# Reading an Antibody Interface on a Streptomyces Lipoprotein

The starting design was an antibody Fv, modelled with loops from both VH and VL resting against a lipoprotein from an unclassified Streptomyces. Every structure and binding effect described here was computed rather than measured.

Target, possibly one domain of the protein: MGRQHGVRTGLTVGAAVLALLAGGCGGSDSDAESKSTYDKKAKTQQIGTAGGECPLPVAFDIPASWKISTPEDAENPPAVGTAVKICGLDARHGGTAGSFELYHQPWQATSARSALEQFVAWDKRYRGVEDVVYRDTKMGPYEAVELSYTALNEVLDHDQKRTQIGFRTPKGLVVIDIHAMDPVDHDALLPEVDRIKDTLKEA

Starting design: VH: QVQLVQSGAEVKKPGASVKVSCKASGYTSRFTSVNWVRQAPGQGLEWMGLIAPLFGFINYAQKLQGRVTMTTDTSTSTAYMELRSLRSDDTAVYYCARLDFFDMEFYWGQGTLVTVSS VL: DIQMTQSPSSLSASVGDRVTITCKASQNIEDSLGWYQQKPGKAPKRLIYSASYLLSGVPSRFSGSGSGTEFTLTISNLQPEDFATYYCQQDYEFPYTFGQGTKLEIK

Backbone model:
């Protein structure tokens, strides 16, 4: 997917420019823009329950093939602003070299927009950032903000796509950070965001 | 389920310090904060600060900044609040309150009366 | 600091009545408001979080509403055990602050 630095890409969930749109029509193949959906018959596992490896204010489904990781130093987990990384959902065993990184901020009222500004600011510290787009959306019953941008990478042949989705629940803020080195893998993860939206419930 | 037991009442002179303990028993989750709230005789509730160990986070009410320290000992499930340079207007019942981030419930200790008199 | 102002400061009501307590924030706090009940000599008990979410075990006759700067606690079908002092608290930004309290007395 060829894309120039400085080219505007504000359409789909910060992930697609030229090849992919829409989804939700099972059994229909079309160009990448119109028909992207997750496999509704895939085996799944539930994430976010209080007794699980990845406790969050919400629970949702991901493919059973994905592996859950927790921070190596449980006493000092990674953070972006006051949002603390709870776990990672590694998609490699499902065939995609990328992950969802899940963050929680249980106190201090912070808008989803304000929290996401901390994520892009973090990237700006170490590299260039272009094409920053914020879009209002929903995560299940919750109002959400999606942030997408291009992070410049002088080492690779291509820049990285970054997407984060932040939403407030009555139990605090959640951020889903979609992480992949290759834009193709980033885009391949986007249908699974729709599974999260479709299965999301209070934990 | 979760029960919080605080240390006993204390009588202090102005200028002294007090350290109140708050021990949790029963099932506890690391997804929690311990808040400290005090109540002067006949008056309302005043938030003093919180500590959330998993999140590496502490915040003290600005009026108490410099006089208060909040700590935890995870091996004993005990939280501590130390208030230094006591004044007569620090006389109050001091409560610990543990917020569980999943059920959003506060679990309260029984309160510790600290009396500051000369 | 965000100031929380409750009204009324006290009120008397009979068993079976419906009562309303209001809480006003000095700035927009979205829905970041809790309601607490305190009986004499006891620690407070949380009733409601995020303006309208009832804690487990709290009777359904309690309800909360509001957003932004104005919030309401309503107790329907008032019972003898509801005699207490009620506080609102914002948890929108530090320092967290309580309202001054509303004493509910049963006639």
């Amino acid at each position: 997917m060829g894309r120039q630095h400085g080219v505007r890409t504000g359409l789909t969930v910060g992930a697609a420019v030229l090849a992919l749109l829409a989804g939700g029509c099972g059994g229909s193949d079309s160009d990448a823009e119109s028909k992207s959906t997750y496999d509704k018959k895939a085996k799944t596992q539930q994430i976010g329950t209080a007794g699980g490896e990845c406790p969050l204010p919400v629970a949702f489904d991901i493919p059973a093939s994905w592996k859950i990781s927790t921070p190596e130093d449980a006493e000092n987990p990674p953070a972006v602003g006051t949002a603390v990384k709870i776990c990672g959902l590694d998609a490699r065993h499902g065939g995609t070299a990328g992950s969802f990184e899940l963050y929680h901020q249980p106190w201090q009222a912070t808008s989803a927009r304000s929290a996401l500004e901390q994520f892009v600011a973090w990237d700006k510290r170490y590299r260039g950032v272009e094409d920053v787009v914020y879009r209002d959306t929903k995560m299940g019953p919750y109002e959400a903000v999606e942030l997408s941008y291009t992070a410049l990478n002088e080492v690779l042949d291509h820049d990285q796509k970054r997407t984060q989705i932040g939403f407030r629940t009555p139990k605090g803020l959640v951020v889903i950070d979609i992480h992949a080195m290759d834009p193709v893998d980033h885009d391949a993860l986007l249908p699974e965001v729709d599974r999260i939206k479709d299965t999301l419930k209070e934990a | 389920q979760v029960q919080l037991v605080q240390s006993g009442a204390e009588v202090k002179k102005p200028g002294a310090s007090v350290k109140v303990s708050c021990k949790a028993s029963g099932y506890t989750s690391r997804f929690t904060s311990v808040n400290w709230v005090r109540q002067a005789p006949g008056q309302g509730l005043e938030w003093m600060g919180l500590i959330a160990p998993l999140f590496g986070f502490i915040n003290y009410a600005q009026k108490l900044q410099g006089r208060v320290t909040m700590t935890t000992d995870t091996s004993t499930s005990t939280a501590y609040m130390e208030l230094r340079s006591l004044r007569s207007d620090d006389t109050a019942v001091y409560y610990c309150a543990r917020l569980d981030f999943f059920d959003m419930e506060f679990y309260w200790g029984q309160g510790t009366l600290v009396t500051v008199s000369s | 600091d965000i100031q929380m102002t409750q009204s009324p400061s006290s009120l008397s009501a009979s068993v079976g009545d419906r009562v309303t307590i209001t809480c006003k924030a000095s700035q927009n706090i979205e829905d970041s408001l809790g309601w607490y009940q305190q009986k004499p000599g006891k620690a407070p008990k949380r009733l409601i979080y995020s303006a309208s979410y009832l804690l487990s075990g709290v009777p359904s006759r309690f309800s909360g509403s509001g957003s932004g700067t104005e919030f309401t606690l309503t107790i329907s079908n008032l019972q003898p055990e509801d005699f207490a002092t009620y506080y609102c608290q914002q948890d929108y930004e530090f320092p967290y602050t309580f309202g001054q309290g509303t004493k509910l007395e049963i006639k």

Residues are numbered sequentially along each chain, not by an antibody convention. VH A52, F55, F57 and F101 and VL F94 gathered around W107 in a target loop, while VL Y92 made a backbone-to-backbone hydrogen bond with target A109. VH F31 and F102 met target P55. VH F102 and M104 reached target K171, and VL Y49, S50 and Y53 lay against target P170. This design was the first lead.

## Mutant 1

For F to L at VH position 31, binding was expected to be weaker than the current lead's. In CDR-H1, F31 had rested on target P55 and I86, whereas the mutant could not be placed reliably. Leucine is also hydrophobic, so the broad face of the ring was probably what it lacked. F31 stayed.

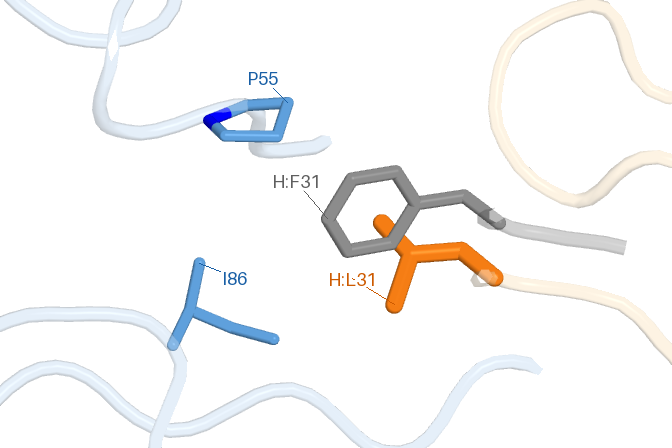
F to L at VH 31 near target P55 and I86, with the old side chain gray, the new one orange and the target's residues blue. The close-ups each come from a single predicted structure, whose polar contacts are dashed; a bond that most other predictions lack is treated as absent in the text.

## Mutant 2

F to I at VH position 101, compared with the current lead, was predicted to reduce affinity. This CDR-H3 ring had lain against target P106 and W107, and no dependable pose emerged without it. Proline and tryptophan both pack well against flat aromatic faces, which a branched isoleucine cannot supply. The mutation was dropped.

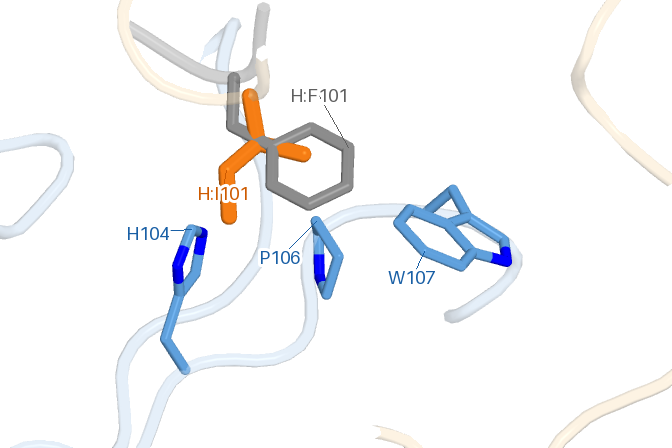
F to I at VH 101, with target H104, P106 and W107.

## Mutant 3

With F to M at VH position 101 and Y to W at VL position 53, predicted binding went down. The original residues had covered target P106 and W107, and target P170, respectively; the mutant's placement was uncertain. Methionine, like isoleucine, removed the ring at 101, but the bulkier tryptophan in CDR-L2 could also have been responsible. Neither was kept.

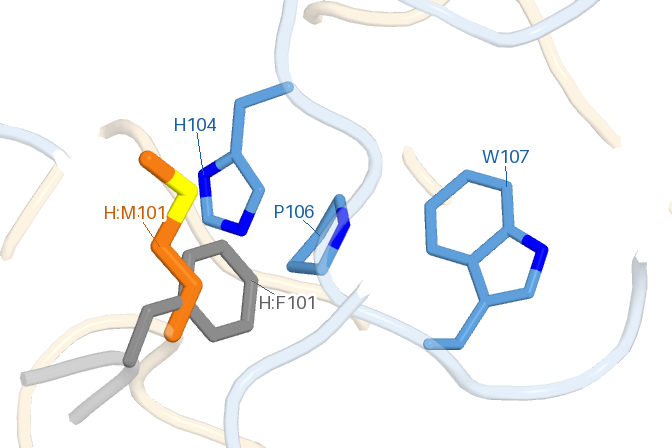
F to M at VH 101, with target H104, P106 and W107.

## Mutant 4

Next, Y to F at VL position 53 was examined, and modelled binding was essentially unaffected. Phenylalanine sat on target P170 just as tyrosine had, suggesting that the hydroxyl added little. With no clear gain, the current lead kept Y53.

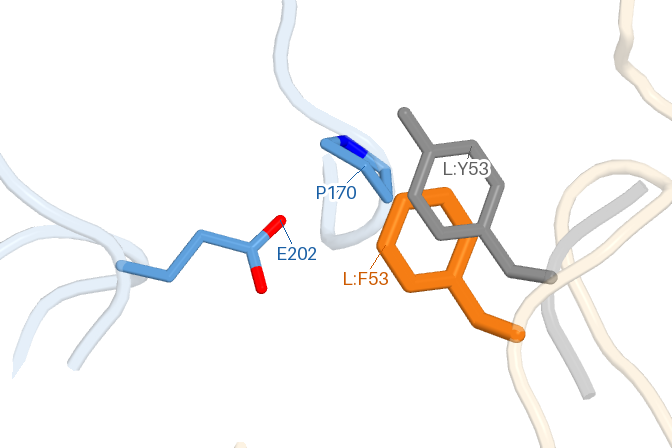
Y to F at VL 53, with target P170 and E202.

## Mutant 5

Introducing F to W at VH position 31 and F to Y at VL position 94 gave looser predicted binding. The phenylalanines had touched target P55 and I86, and target W107, respectively, and the mutant had no trustworthy pose. Extra bulk at 31 or an added hydroxyl in CDR-L3 might have spoiled a close fit, but the effects could not be separated. Both were discarded.

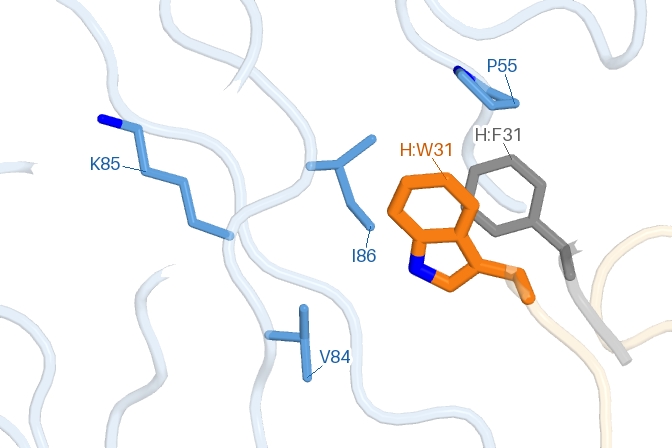
F to W at VH 31, with target P55, V84, K85 and I86.

## Mutant 6

This mutant carried L to F at VH position 54 and M to Q at VH position 104; computed affinity increased relative to the current lead. In CDR-H2, L54 had only grazed target A74 and P77, whereas F54 settled onto P77. In CDR-H3, the more polar Q104 kept methionine's contact with target K171. VL S50 lost its hydrogen bond to the target P170 backbone.

Fuller packing on the proline was a plausible explanation, although neither mutation was tested alone. Both passed into the new lead.

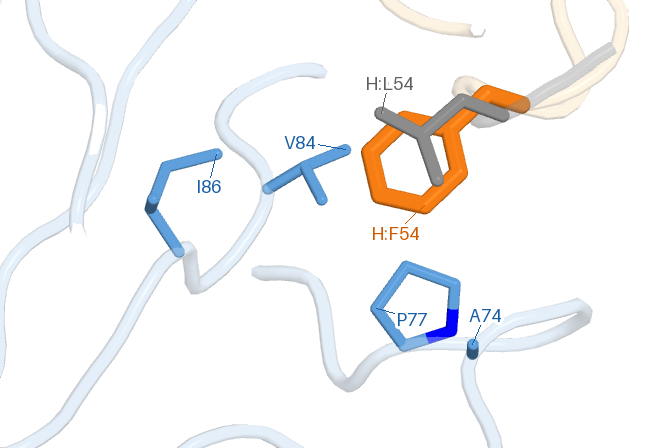
L to F at VH 54, with target A74, P77, V84 and I86.

## Mutant 7

For S to L at VL position 32, binding was expected to be weaker than the current lead's. In that lead, this CDR-L1 serine touched target Q108 and hydrogen-bonded to target R168. The mutant's position was unresolved. Leucine's side chain cannot form that bond and may have crowded a polar site, so S32 remained.

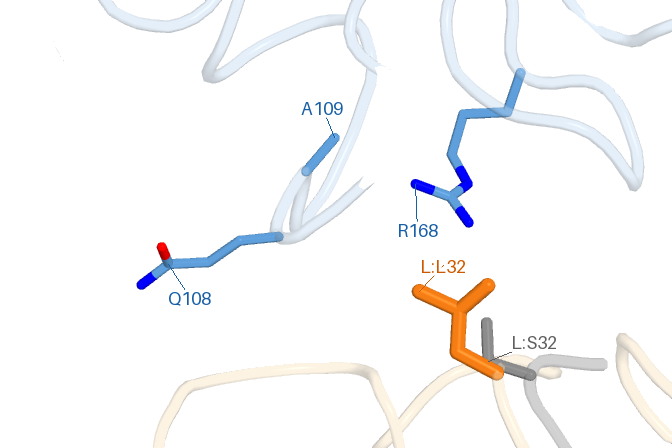
S to L at VL 32, with target Q108, A109 and R168.

## Mutant 8

Y to S at VL position 92 together with Y to H at VL position 96 was predicted to reduce affinity sharply. In the current lead, Y92 only brushed target Q108, A109 and R168, and Y96 only brushed target W107 and Q108. No reliable pose was found. Such light contacts did not explain the large loss, though the tyrosines may have supported the shape of CDR-L3. Both were retained.

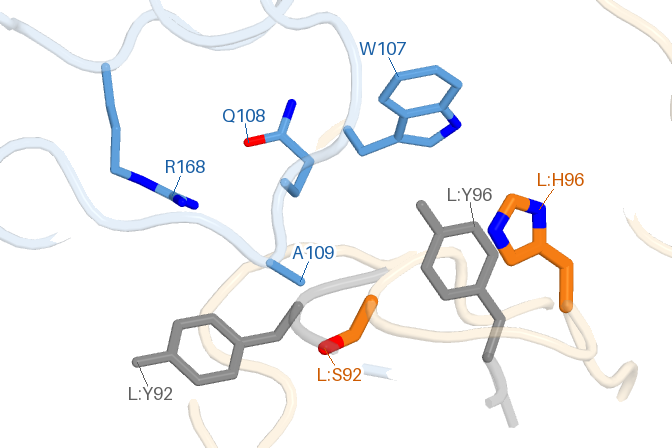
Y to S at VL 92 and Y to H at VL 96, with target W107, Q108, A109 and R168.

## Mutant 9

With Y to L at VL position 92 and F to I at VL position 94, predicted binding fell steeply. Beside the lightly engaged Y92, F94 had pressed against target W107 and A109. The mutant could not be positioned with confidence. Aliphatic side chains may have been poor substitutes for rings here, but neither mutation could be singled out, and both were dropped.

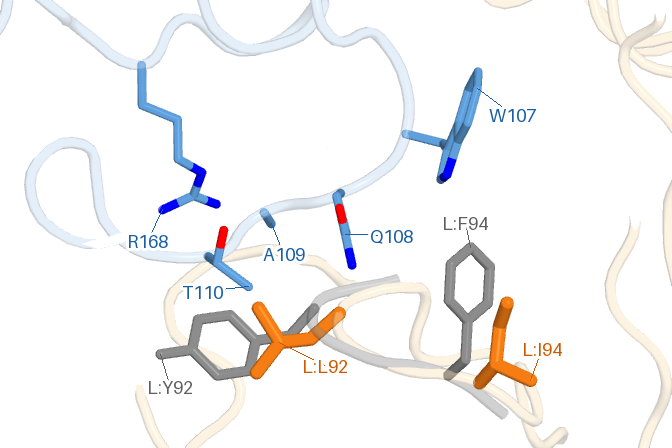
Y to L at VL 92 and F to I at VL 94, with target W107, Q108, A109, T110 and R168.

## Mutant 10

When Y to E at VL position 49 was examined, modelled binding was greatly diminished. This framework tyrosine had lain against target P170 and K171 and hydrogen-bonded to target E202. The mutant's pose was uncertain. Glutamate might seem a good partner for the lysine, but it removed the ring and probably placed a negative charge near E202. Y49 stayed.

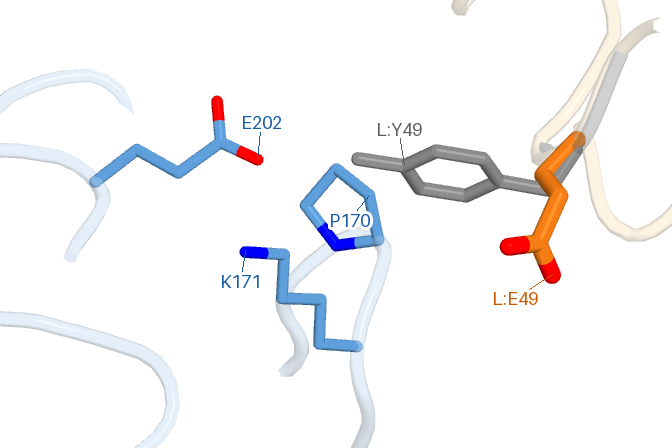
Y to E at VL 49, overlaid on the earlier design's pose, with target P170, K171 and E202.

## Mutant 11

Introducing F to E at VH position 57 gave tighter predicted binding. This CDR-H2 phenylalanine had contacted target T82 and W107; glutamate kept only W107. Around it, VH L50 gained contact with W107, and VH F54 reached target V84 and I86. Meanwhile VH F55 left W107, and VL F94 left target A109.

The benefit may have come from this repacking, since no new hydrogen bond or salt bridge appeared. The mutant became the current lead.

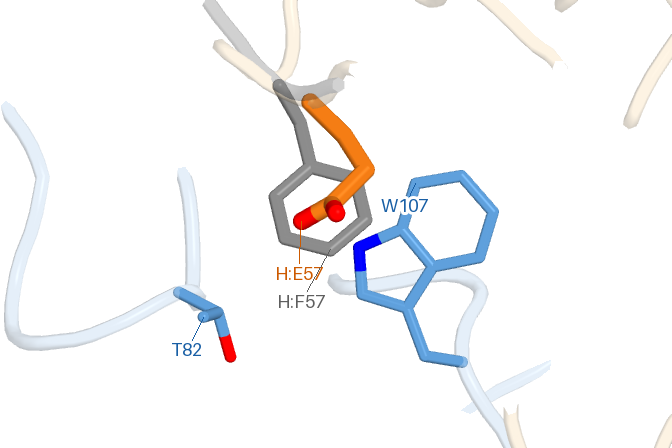
F to E at VH 57, with target T82 and W107.

## Mutant 12

This mutant carried R to M at VH position 30; computed affinity decreased markedly relative to the current lead. The CDR-H1 arginine had merely skimmed target A74, yet its replacement left no convincing pose. That contact could not account for the result. A role in loop shape or longer-range charge attraction was possible, and R30 was kept.

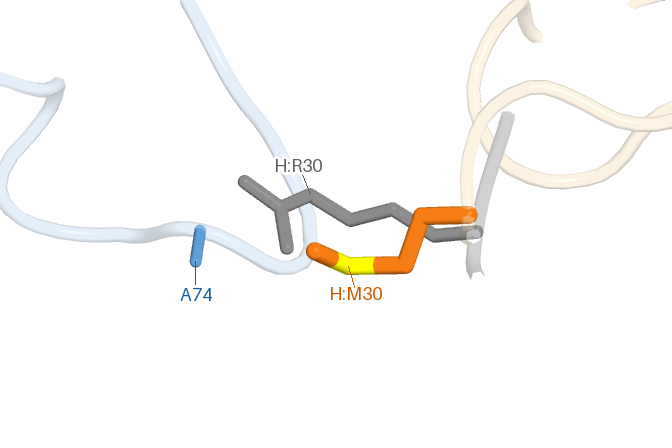
R to M at VH 30, overlaid on the earlier design's pose, with target A74.

## Mutant 13

For F to R at VH position 102 with F to M at VL position 94, binding was expected to be far weaker than the current lead's. F102 had covered target P55 and L56, with its backbone hydrogen-bonded to target K171, and F94 had met target W107. The mutant could not be placed dependably. A charge on that hydrophobic patch was a likely liability, but the lost ring at 94 could also have mattered. Neither mutation survived.

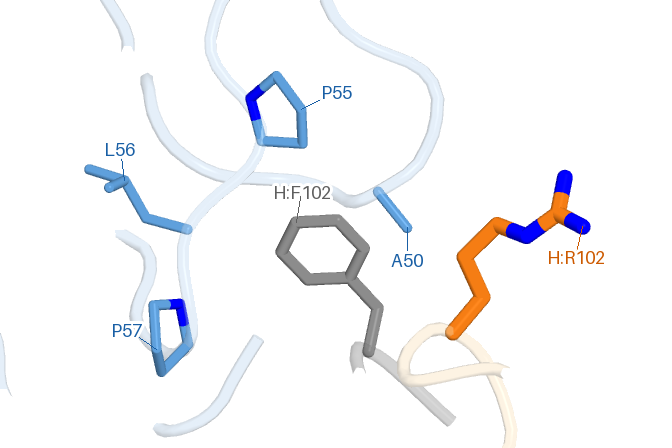
F to R at VH 102, overlaid on the earlier design's pose, with target A50, P55, L56 and P57.

## Mutant 14

F to E at VH position 54, compared with the current lead, was predicted to reduce affinity severely. F54 had spanned target P77, V84 and I86, and glutamate yielded no reliable pose. Leucine and phenylalanine had both been accommodated here, suggesting that this nonpolar surface needed a hydrophobic partner. F54 remained.

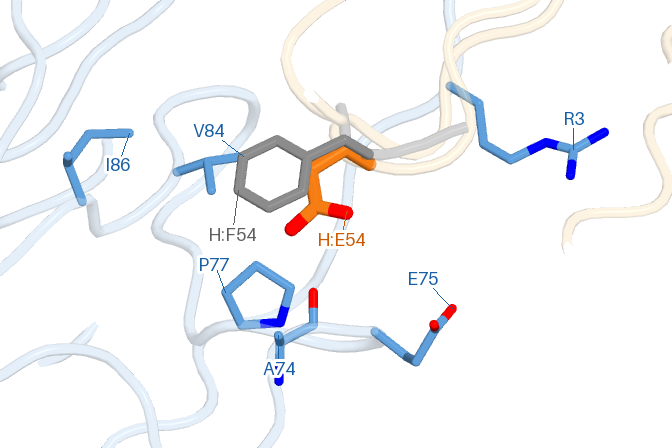
F to E at VH 54, with target A74, E75, P77, V84 and I86.

## Mutant 15

With Y to G at VL position 53, predicted binding dropped a long way. Glycine removed the side chain that had covered target P170, and the pose became uncertain. Since phenylalanine had served about equally well, the ring was probably the useful part, though added loop flexibility may also have hurt. Y53 was retained.

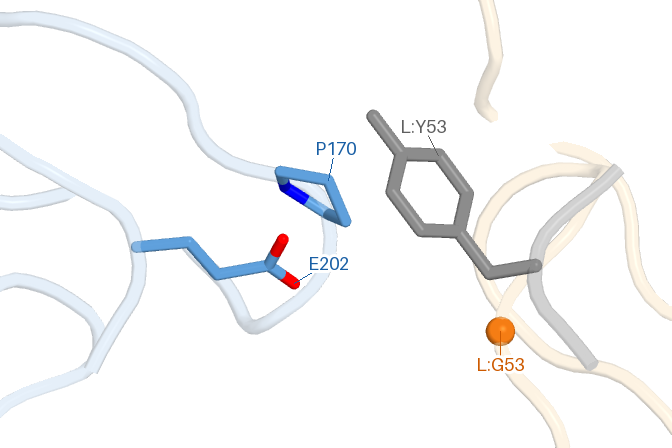
Y to G at VL 53, with target P170 and E202.

## Mutant 16

When S to G at VL position 50 was examined, modelled binding was about the same. The CDR-L2 serine had touched target P170, whereas glycine made no consistent contact. Serine's hydrogen bond had already disappeared in mutant 6, so there was probably little left to lose. The current lead was unchanged.

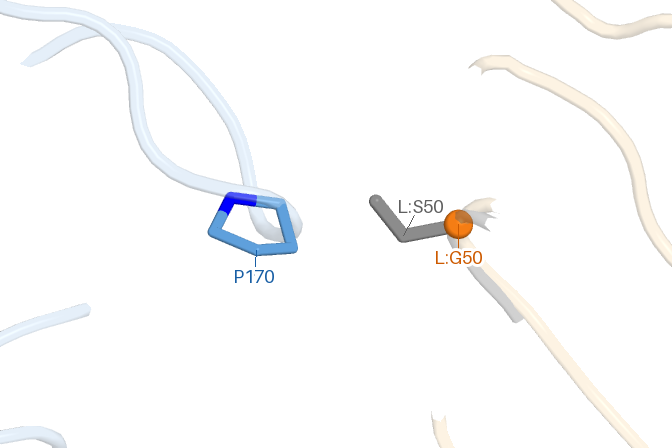
S to G at VL 50, with target P170.

## Mutant 17

Introducing F to Y at VH position 55 gave much tighter predicted binding. In CDR-H2, F55 had rested on target V84 and P106. Tyrosine preserved that packing, extended it to target H104 and Q105, and hydrogen-bonded to H104. VL Y49 lost its contact with target P170 and its hydrogen bond to target E202. The added hydroxyl apparently found a polar partner without sacrificing the ring's fit, and the mutation was carried forward.

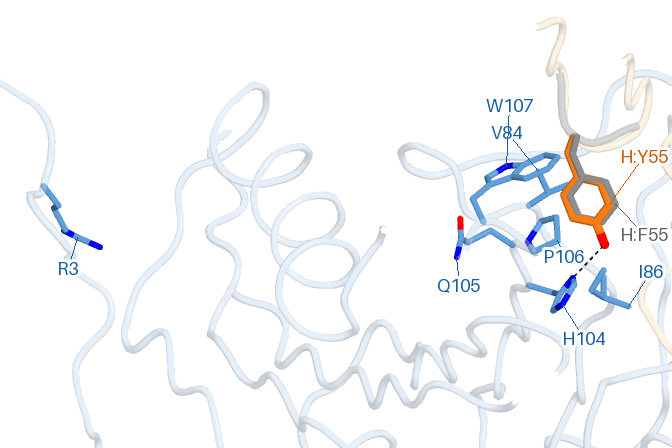
F to Y at VH 55, with target V84, I86, H104, Q105, P106 and W107.

## What the target wants from a binder

The best design came from mutant 17. It had a confidently modelled interface and far stronger predicted binding than the start, from which it differed only in VH: L to F at 54, F to Y at 55, F to E at 57 and M to Q at 104.

Final design: VH: QVQLVQSGAEVKKPGASVKVSCKASGYTSRFTSVNWVRQAPGQGLEWMGLIAPFYGEINYAQKLQGRVTMTTDTSTSTAYMELRSLRSDDTAVYYCARLDFFDQEFYWGQGTLVTVSS VL: DIQMTQSPSSLSASVGDRVTITCKASQNIEDSLGWYQQKPGKAPKRLIYSASYLLSGVPSRFSGSGSGTEFTLTISNLQPEDFATYYCQQDYEFPYTFGQGTKLEIK

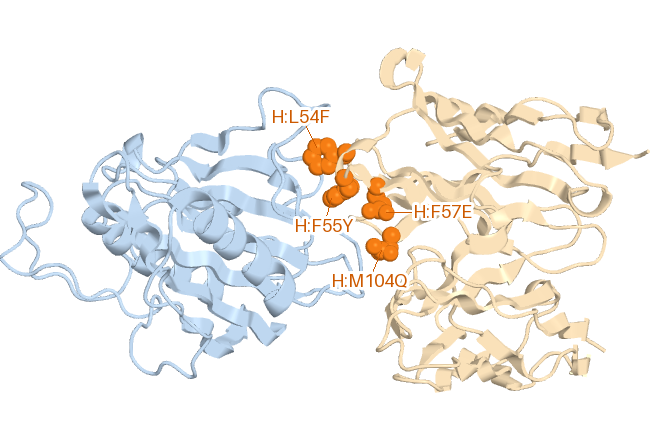
The whole final complex, with the target pale blue, the binder pale orange and side chains that differ from the start as orange spheres.

The predictions favored aromatic rings on the target's proline-rich, nonpolar patches: VH F31 on P55 and I86, VH F54 on P77, V84 and I86, VH F101 on P106 and W107, and tyrosine or phenylalanine at VL 53 on P170. VH F102 on target P55 and L56, and VL Y92 and F94 along the target's W107 loop, also looked worth preserving, although they were changed only in pairs.

Polar groups were favored at particular sites: tyrosine at VH 55 to bond with target H104, glutamate at VH 57 beside target W107, and a small serine at VL 32 by target Q108. Glutamine at VH 104 was compatible with target K171, and VL 50 accepted serine or glycine.

The predictions argued against aliphatic replacements at VH 31 and 101, glutamate at VH 54 or VL 49, leucine at VL 32 and glycine at VL 53. They also favored keeping VH R30, a reminder that a residue with little target contact is not necessarily free to change.